# Substitutions in a minibinder against ribonuclease VapC

The target was the bacterial ribonuclease VapC.

Target sequence: MIAEAFLDTNILLYACSAAPDDAEKKARATDLILTTRFALSSQVLQEFIANALRKPALGISESGIDATLELATHAPVKPVDLELIIRAVALRRRFQISHWDATIVAAAQALGCETLYSEDLSHGQDFEGLRVINPFL

Starting binder sequence: SYRARVRREADEIVARARATIADPDATPQEKNDMQVALVFFRAGRQEVFTQADVNLVRRLFNQLEAAKQ

The two are predicted to dock like this:
């Protein structure tokens, strides 16, 4: 499987959200999922599940979790192993971002993605050939 | 075959989506669950989705937007 782009956790959260305030971002995230060859990581999936359970206002049901796991069977999913964590520590130090953001970047780089779709990282930032796009701007 | 099996699975989820769209008592949560399921199933299996299936995705999303207002 070849992936062009990596999806950060918020893309999945917005695509699944039933919250009325999220409708515009839900539409954009849904379009992105339907139109890109994307990749994910085990961290993204874990963060998605944790947020779905912790934030009932999002209205993400167990059905939404099941659908997301089924979607993930059709995409590359980078495991977070020790080698990736070591790379993330180096990225955190070099770029002065949070460790969790650095782990997302490390996973996208390891999969060879050219684009990272993220709301939380700086739009336009380049991580050694990986470019961040905030799709909600 | 793989394609035939996936088409049968698509037929099942499309039938559920049609029922949800037609149900005047379907809640916004039920519509959201159905929209997510249909979109995410489609995203992994686009080659078996017909144009009619694609139009159902759009119709369901439109019902969700209308309910917000």
């Amino acid at each position: 499987m070849i992936a062009e782009a990596f999806l950060d956790t918020n893309i999945l959260l917005y695509a699944c959200s039933a919250a009325p305030d999220d409708a515009e971002k839900k539409a954009r995230a849904t379009d992105l999922i339907l139109t890109t060859r994307f990749a994910l990581s085990s961290q993204v999936l874990q963060e998605f599940i944790a947020n779905a359970l912790r934030k009932p206002a999002l209205g993400i049901s167990e059905s939404g979790i099941d659908a997301t796991l089924e979607l993930a069977t059709h995409a590359p999913v980078k495991p977070v192993d020790l080698e990736l964590i070591i790379r993330a520590v180096a990225l955190r130090r070099r770029f002065q971002i949070s460790h969790w953001d650095a782990t997302i970047v490390a996973a996208a780089q390891a999969l060879g993605c050219e684009t990272l779709y993220s709301e939380d990282l700086s739009h336009g930032q380049d991580f050694e050939g990986l470019r961040v796009i905030n799709p909600f701007l | 075959s793989y394609r035939a099996r996936v088409r049968r699975e698509a037929d099942e989820i499309v039938a559920r989506a049609r029922a949800t769209i037609a149900d005047p008592d379907a809640t916004p949560q039920e519509k959201n669950d159905m929209q997510v399921a249909l979109v995410f199933f489609r995203a992994g299996r686009q080659e078996v989705f017909t144009q009619a299936d694609v139009n159902l995705v759009r119709r369901l999303f439109n019902q969700l937007e209308a309910a917000k207002q």

All structures and binding outcomes here are computed predictions, and none was measured in an experiment.

## The middle and end of helix 2

The first mutant carried R45H. In binder helix 2, R45 formed a salt bridge with target E70 and both hydrogen-bonded to and lay against target H74. The mutant was predicted to be neither a stronger nor a weaker binder than the starting design. H45 kept only the packing against target H74, which suggested that the arginine's polar contacts added little. The substitution was not kept.

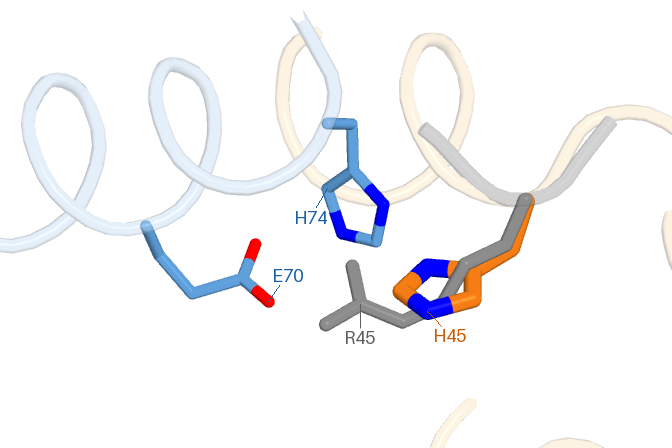
R45H beside target E70 and H74, with the old side chain in gray, the new one in orange and target residues in blue. Only one of the repeated predictions is pictured each time, with dashes for its possible hydrogen bonds; some don't hold up in repeat predictions, and the text doesn't count them.

F40R replaced a helix 2 phenylalanine that sat in a largely nonpolar patch formed by target A15, C16, I33, A67, T68 and L71. This mutant was predicted to associate far less readily than the starting design. It could not be placed reliably on the target, so its contacts were unknown. A charged side chain was probably a poor substitute for an aromatic ring on this surface.

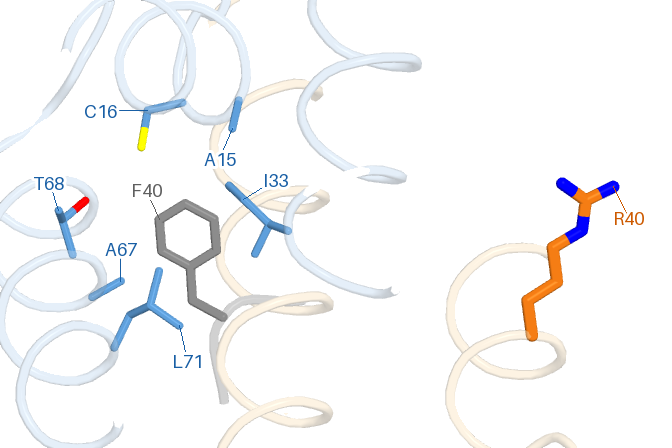
F40R laid onto the earlier design's pose, with target A15, C16, I33, A67, T68 and L71.

N32R+F40Y added a hydroxyl to the same ring and also replaced N32, a helix 2 residue that rested on target A18 and hydrogen-bonded to target K26 and the C16 backbone. Interaction with the target was predicted to be strongly disfavored relative to the starting design. No dependable bound arrangement emerged. Arginine may have been too long for the site or repelled by target K26, but this mutant could not separate the substitutions.

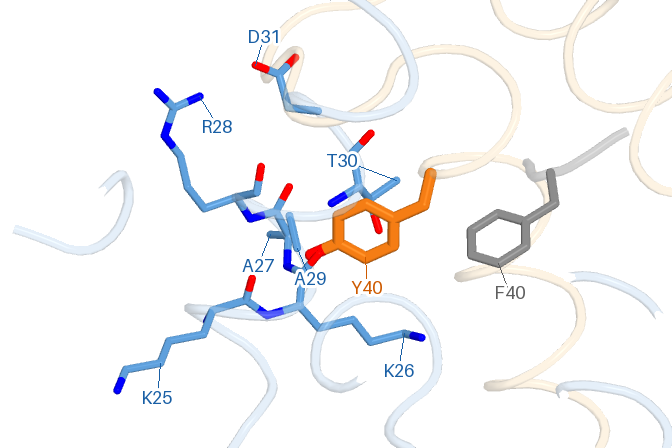
F40Y, with the mutant laid onto the earlier design's pose and target residues K25 through D31 drawn.

A37V enlarged a helix 2 alanine that only grazed target A67. The modelled complex was much less stable than that of the starting design. V37 brushed target S63 and A67, while binder R42 and Q46 lost their contacts with target L34. The branched side chain may have shifted the helix enough to loosen its far end.

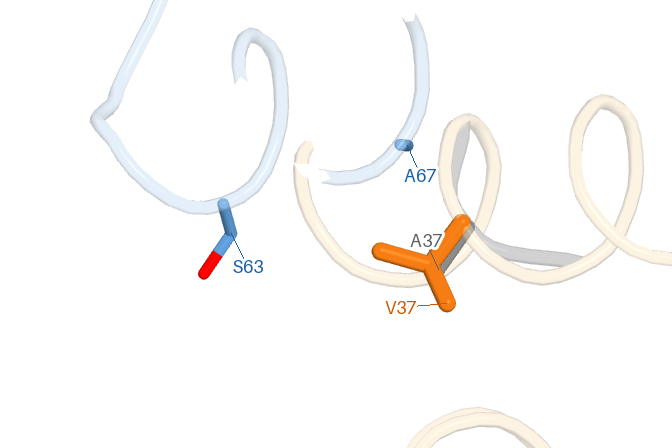
A37V beside target S63 and A67.

N32D+R45Q changed both the asparagine that met target C16, A18 and K26 and the arginine that met target E70 and H74. Predicted binding strength was far lower than for the starting design, and the binder's position was uncertain. Unlike asparagine, aspartate cannot donate a side-chain hydrogen bond to a backbone carbonyl, which might have mattered at target C16. Neither substitution was tried alone, however.

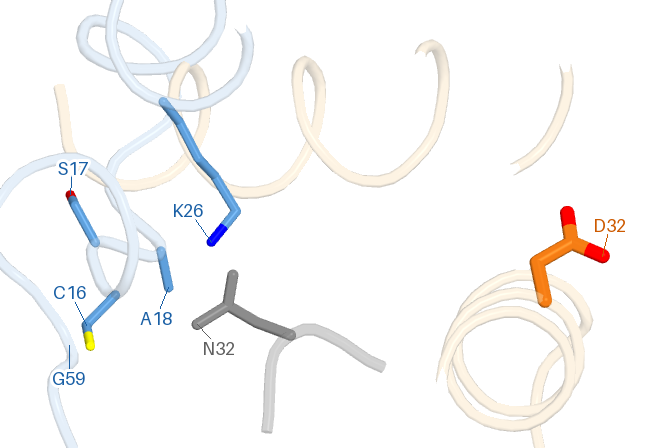
N32D laid onto the earlier design's pose, with target C16, S17, A18, K26 and G59.

## The flanking helices

L64R+K68I altered binder helix 3, where L64 lightly touched target K26, and K68 lay against target P20 and hydrogen-bonded to its backbone. The mutant was expected to bind much less tightly than the starting design. Neither new residue held a steady contact, and binder R42 and Q46 again let go of target L34. Losing the P20 contact may have contributed, as may a new positive charge near target K26, but their effects could not be told apart.

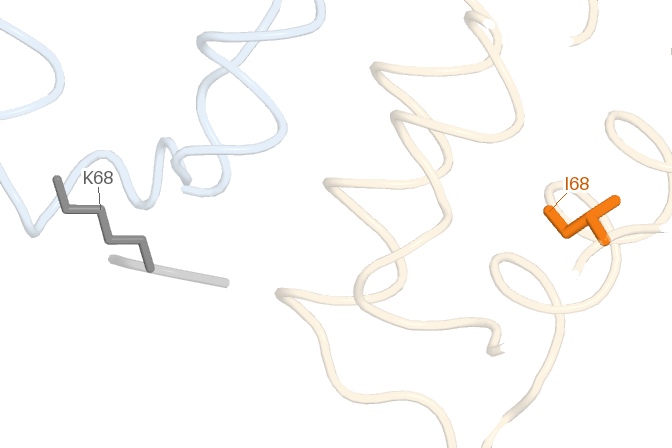
K68I, with the old binder laid onto the new pose and no target residue near enough to draw.

The A4E mutant changed a helix 1 residue that had no lasting contact with the target. It was predicted to be about as strong a binder as the starting design and was not kept. E4 made no lasting contact either, so the added charge probably lay too far from the interface to matter.

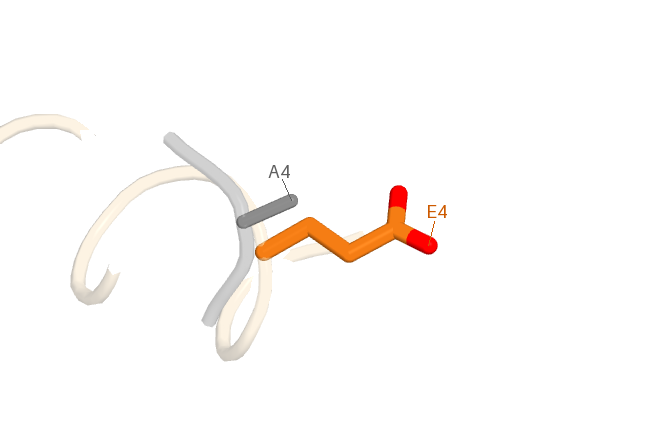
A4E, with no target residue near enough to draw.

## Helix 2 along target H74, L34 and C16

R45N put a short, neutral side chain in place of the arginine that reached target E70 and H74. The mutant was predicted to associate about as readily as the starting design, which remained the best design so far. N45 only skimmed target H74, and the salt bridge was gone. As with histidine, the arginine's contacts appeared dispensable, perhaps because water competes well for such polar groups.

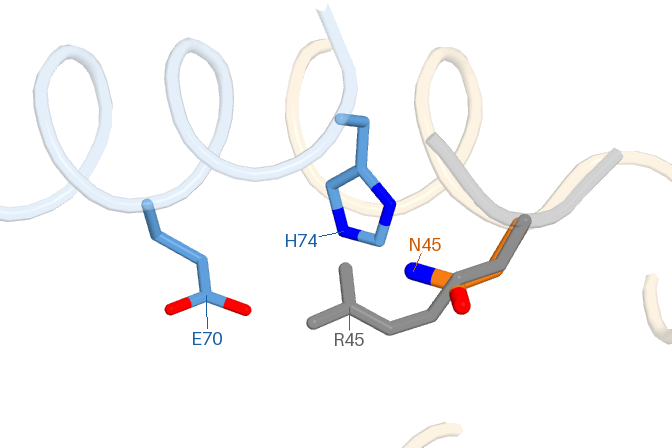
R45N beside target E70 and H74.

I21L+Q46R combined a change in helix 1, where I21 had no steady contact with the target, with one in helix 2, where Q46 hydrogen-bonded to the backbone of target L34. Interaction was predicted to be strongly favored over that of the starting design, and this mutant became the best design so far. L21 stayed off the target, whereas R46 hydrogen-bonded to the backbone of target I33, L34 and T36.

There a target helix gives way to a loop. Helix ends of this kind expose carbonyl oxygens, which suit the positive charge and hydrogen-bond donors of arginine. Q46R was therefore a plausible source of the gain, although an effect of I21L on the binder's own packing could not be excluded. Both were carried forward.

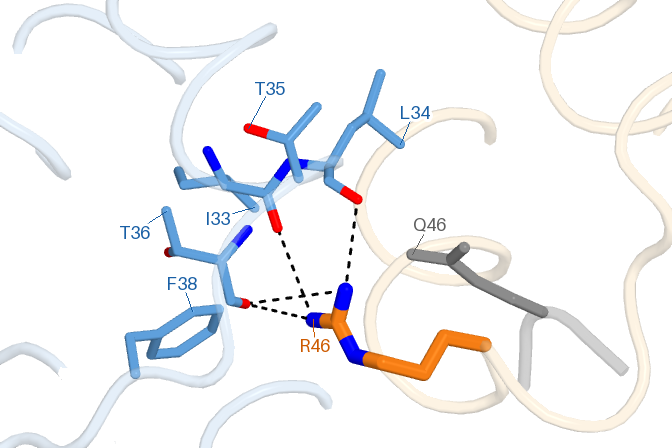
Q46R beside target I33, L34, T35, T36 and F38.

V36I added a carbon to the helix 2 valine that nestled against target C16. The computed complex was much less stable than that of the best design so far. I36 still met target C16, but binder F61 lost its packing against target T30. The site may have had no room to spare, although the contacts did not fully explain so large a loss.

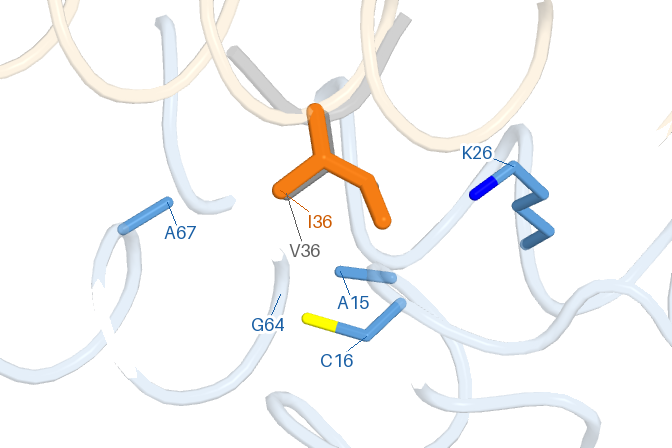
V36I among target A15, C16, K26, G64 and A67.

R45H was then made in the design carrying I21L+Q46R, where R45 retained only its salt bridge to target E70. Predicted binding strength was higher than for the best design so far, and the substitution was carried forward. H45 lay against target H74, binder Q35 gained packing against target K26, and binder R42 lost its packing against target L34.

The same substitution had been neutral in the starting design, where arginine already leaned on target H74. Here histidine may have restored that contact, or eased the crowding of positive charge beside binder R46. Its value evidently depended on the surrounding sequence.

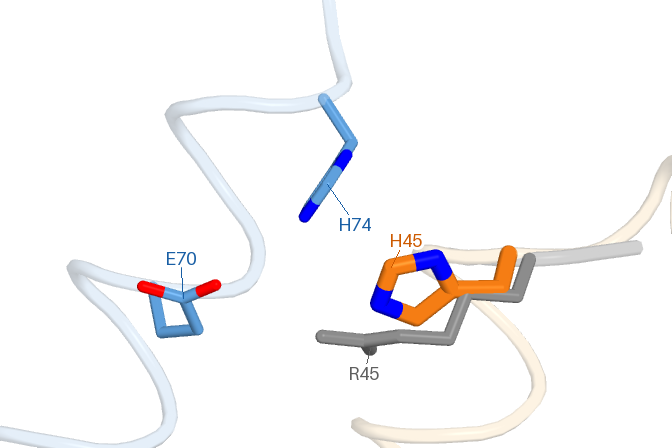
R45H beside target E70 and H74.

## The surface from target L34 to C16

A43K+V57A changed A43 in helix 2, which touched target I33, and V57 in helix 3, which rested on target L34. The mutant was expected to bind less tightly than the best design so far. K43 hydrogen-bonded to the backbone of target I33, L34 and T36 and lay along target I33, L34, F38 and L71, while A57 lost hold of the target.

Binder F41 and R42 gained packing, and Q35 traded packing for a hydrogen bond to target K26. However, binder G44 lost its backbone hydrogen bond to target H74, and binder R46 lost its bond to target T36. The lysine may have competed with R46 for the same backbone, but the shortened residue 57 could equally have been responsible.

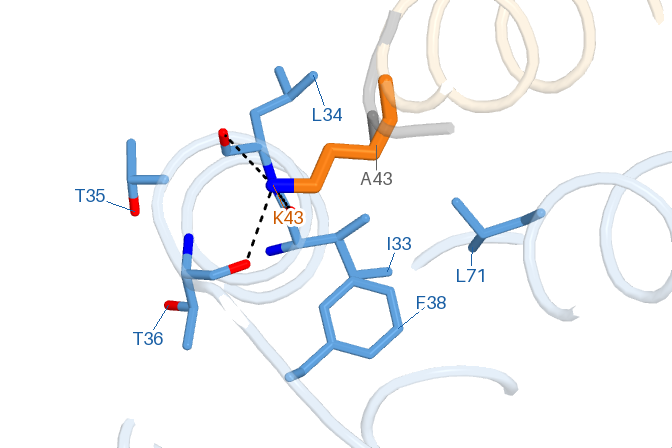
A43K among target I33, L34, T35, T36, F38 and L71.

V57A was next made alone, removing the valine that met target L34. This mutant was also predicted to be a weaker binder than the best design so far. A57 made no steady contact, and both the bond from binder G44 to target H74 and the salt bridge from binder R58 to target D31 disappeared. New contacts from binder Q35, R42 and F61 did not compensate. Valine probably helped seat helix 3, and its removal could account for the preceding loss without any harm from A43K.

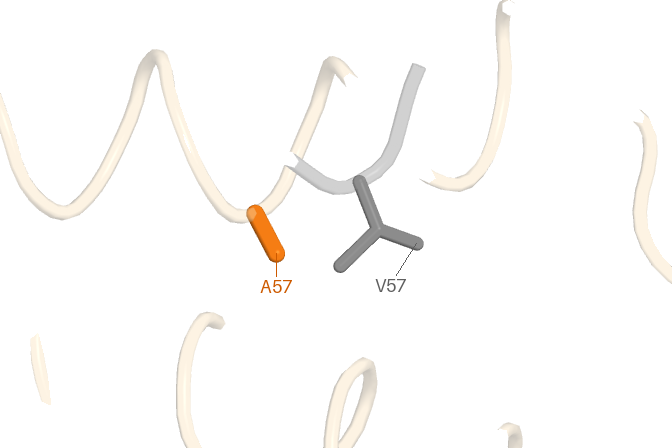
V57A, with the old binder laid onto the new pose and no target residue near enough to draw.

V36D placed a carboxylate where valine had packed against target C16. The mutant was predicted to associate far less readily than the best design so far, and no trustworthy pose was found. Stripping water from a charge at a snug nonpolar contact was probably costly. Together with V36I, this suggested that both size and hydrophobicity mattered at binder position 36.

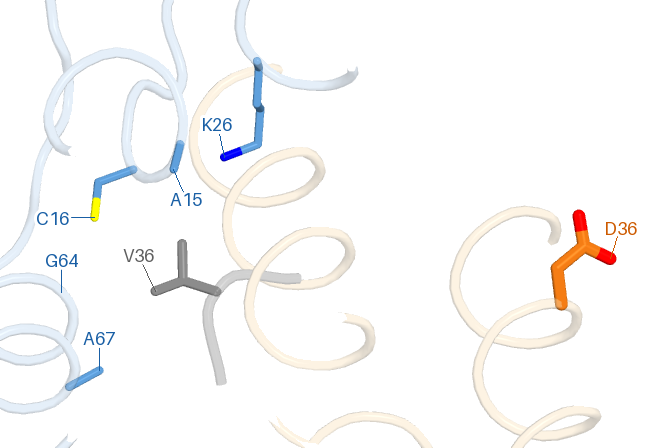
V36D laid onto the earlier design's pose, with target A15, C16, K26, G64 and A67.

R42F replaced a helix 2 arginine that by then only grazed target L34. Interaction was predicted to be favored over that of the best design so far, and the substitution was carried forward. F42 also made only glancing contact with target L34, so the contacts did not explain the gain. A nonpolar ring may simply have been a better neighbor for leucine than a charged group.

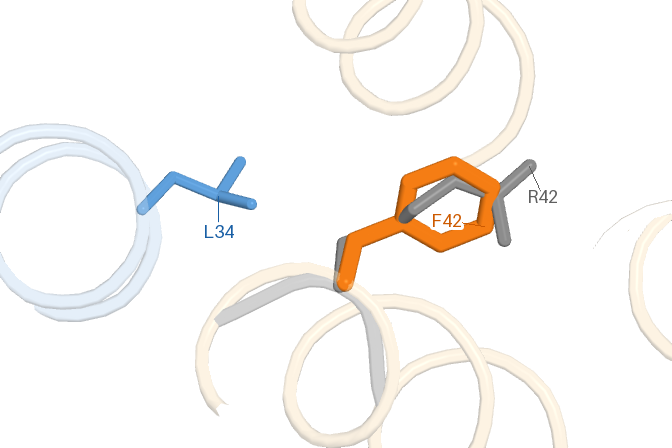
R42F beside target L34.

## The patch around target A67 and L71

F40R+A43G removed both the ring that covered target A15, C16, I33, A67, T68 and L71 and the methyl group that met target I33. The modelled complex was less stable than that of the best design so far. R40 lay against target A67, E70 and L71, giving up the A15, C16 and I33 side of the patch. G43 only brushed target I33, L34 and L71, and binder V39 moved its packing from target L34 to I33. Arginine again appeared ill suited to the patch, although glycine could also have cost packing and helix stability.

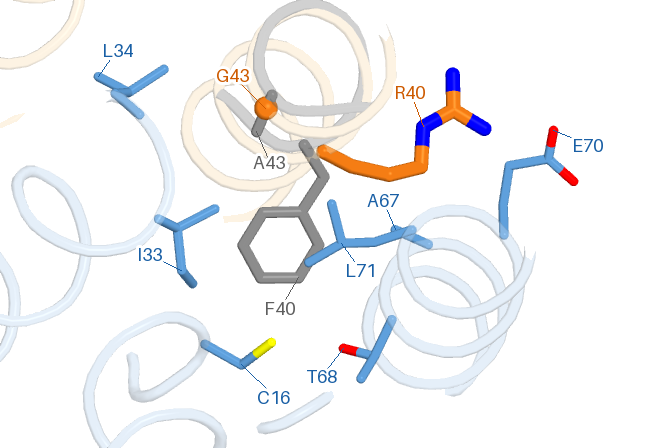
F40R+A43G among target C16, I33, L34, A67, T68, E70 and L71.

F40Y, this time alone, added a hydroxyl to the ring in that patch. Predicted binding strength was about level with the best design so far, and F40 was retained. Y40 covered the same target residues, suggesting that the ring did the work and the hydroxyl was tolerated. This pointed toward N32R as the trouble in N32R+F40Y, though the surrounding sequence had since changed.

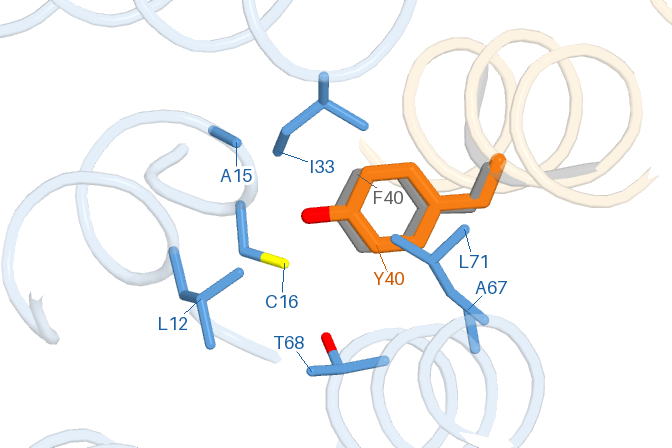
F40Y among target L12, A15, C16, I33, A67, T68 and L71.

F40W+V57I enlarged both that ring and the helix 3 valine on target L34. The mutant was expected to bind less tightly than the best design so far. W40 kept the phenylalanine's packing partners and added a hydrogen bond to target T68, while I57 still met target L34. The contacts offered no clear cause, and either larger side chain might have strained the fit.

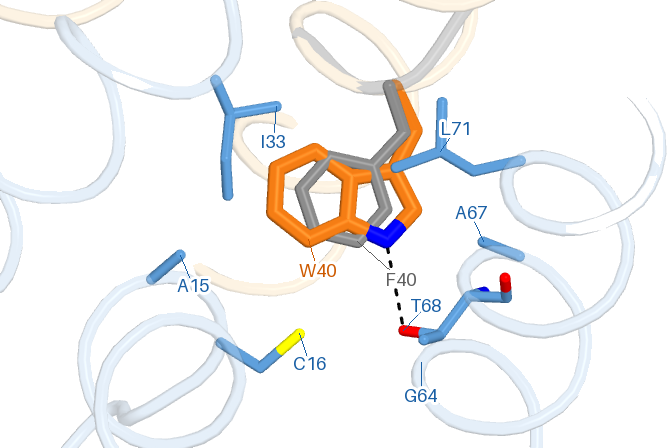
F40W among target A15, C16, I33, G64, A67, T68 and L71.

## The whole interface

The best design overall carried I21L+R42F+R45H+Q46R. It was predicted to bind far better than the starting design, and its interface was modelled with confidence.

Final binder sequence: SYRARVRREADEIVARARATLADPDATPQEKNDMQVALVFFFAGHREVFTQADVNLVRRLFNQLEAAKQ

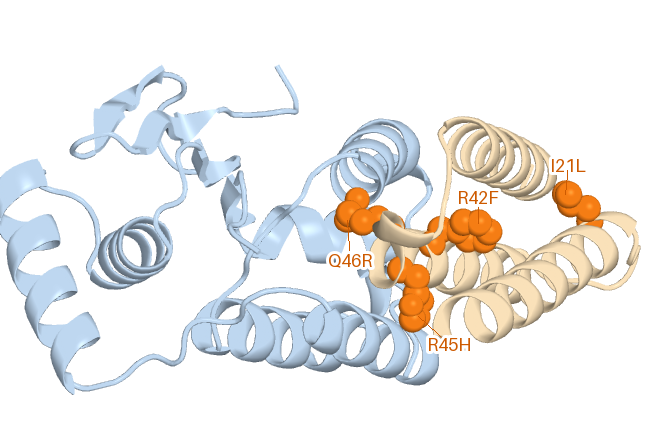
The final complex, with the target in pale blue, the binder in pale orange and the side chains changed by I21L+R42F+R45H+Q46R as orange spheres.

The predictions favored a closely fitted nonpolar face on binder helix 2. Position 40 suited phenylalanine or tyrosine in the patch around target C16, I33 and L71, and position 36 suited valine against target C16. Small residues accompanied them, with binder A37 near target A67 and binder V39 and A43 along target T30, I33 and L34. From helix 3, V57 covered target L34, F61 lay on target K26, A27 and T30, and R58 paired with target D31.

Around this core, the favored design had arginine at binder position 46, bonded to the backbone of target I33, L34 and T36, a gain that arrived together with I21L. It also kept hydrogen bonds from binder N32 to target C16 and K26, and from binder Q29, D33 and G44 to target G59, S61 and H74, respectively. With R46 present, the predictions preferred histidine at binder position 45 and phenylalanine at 42 to the original arginines.

The predictions argued against charge at binder positions 36 and 40, extra bulk at 36 and 37, and trimming V57 to alanine. Replacing binder N32, or making L64R+K68I or F40W+V57I, also looked unfavorable, though that evidence came only from paired substitutions. Added contacts did not reliably improve predicted binding, which seemed to depend more on preserving the fit of the nonpolar core.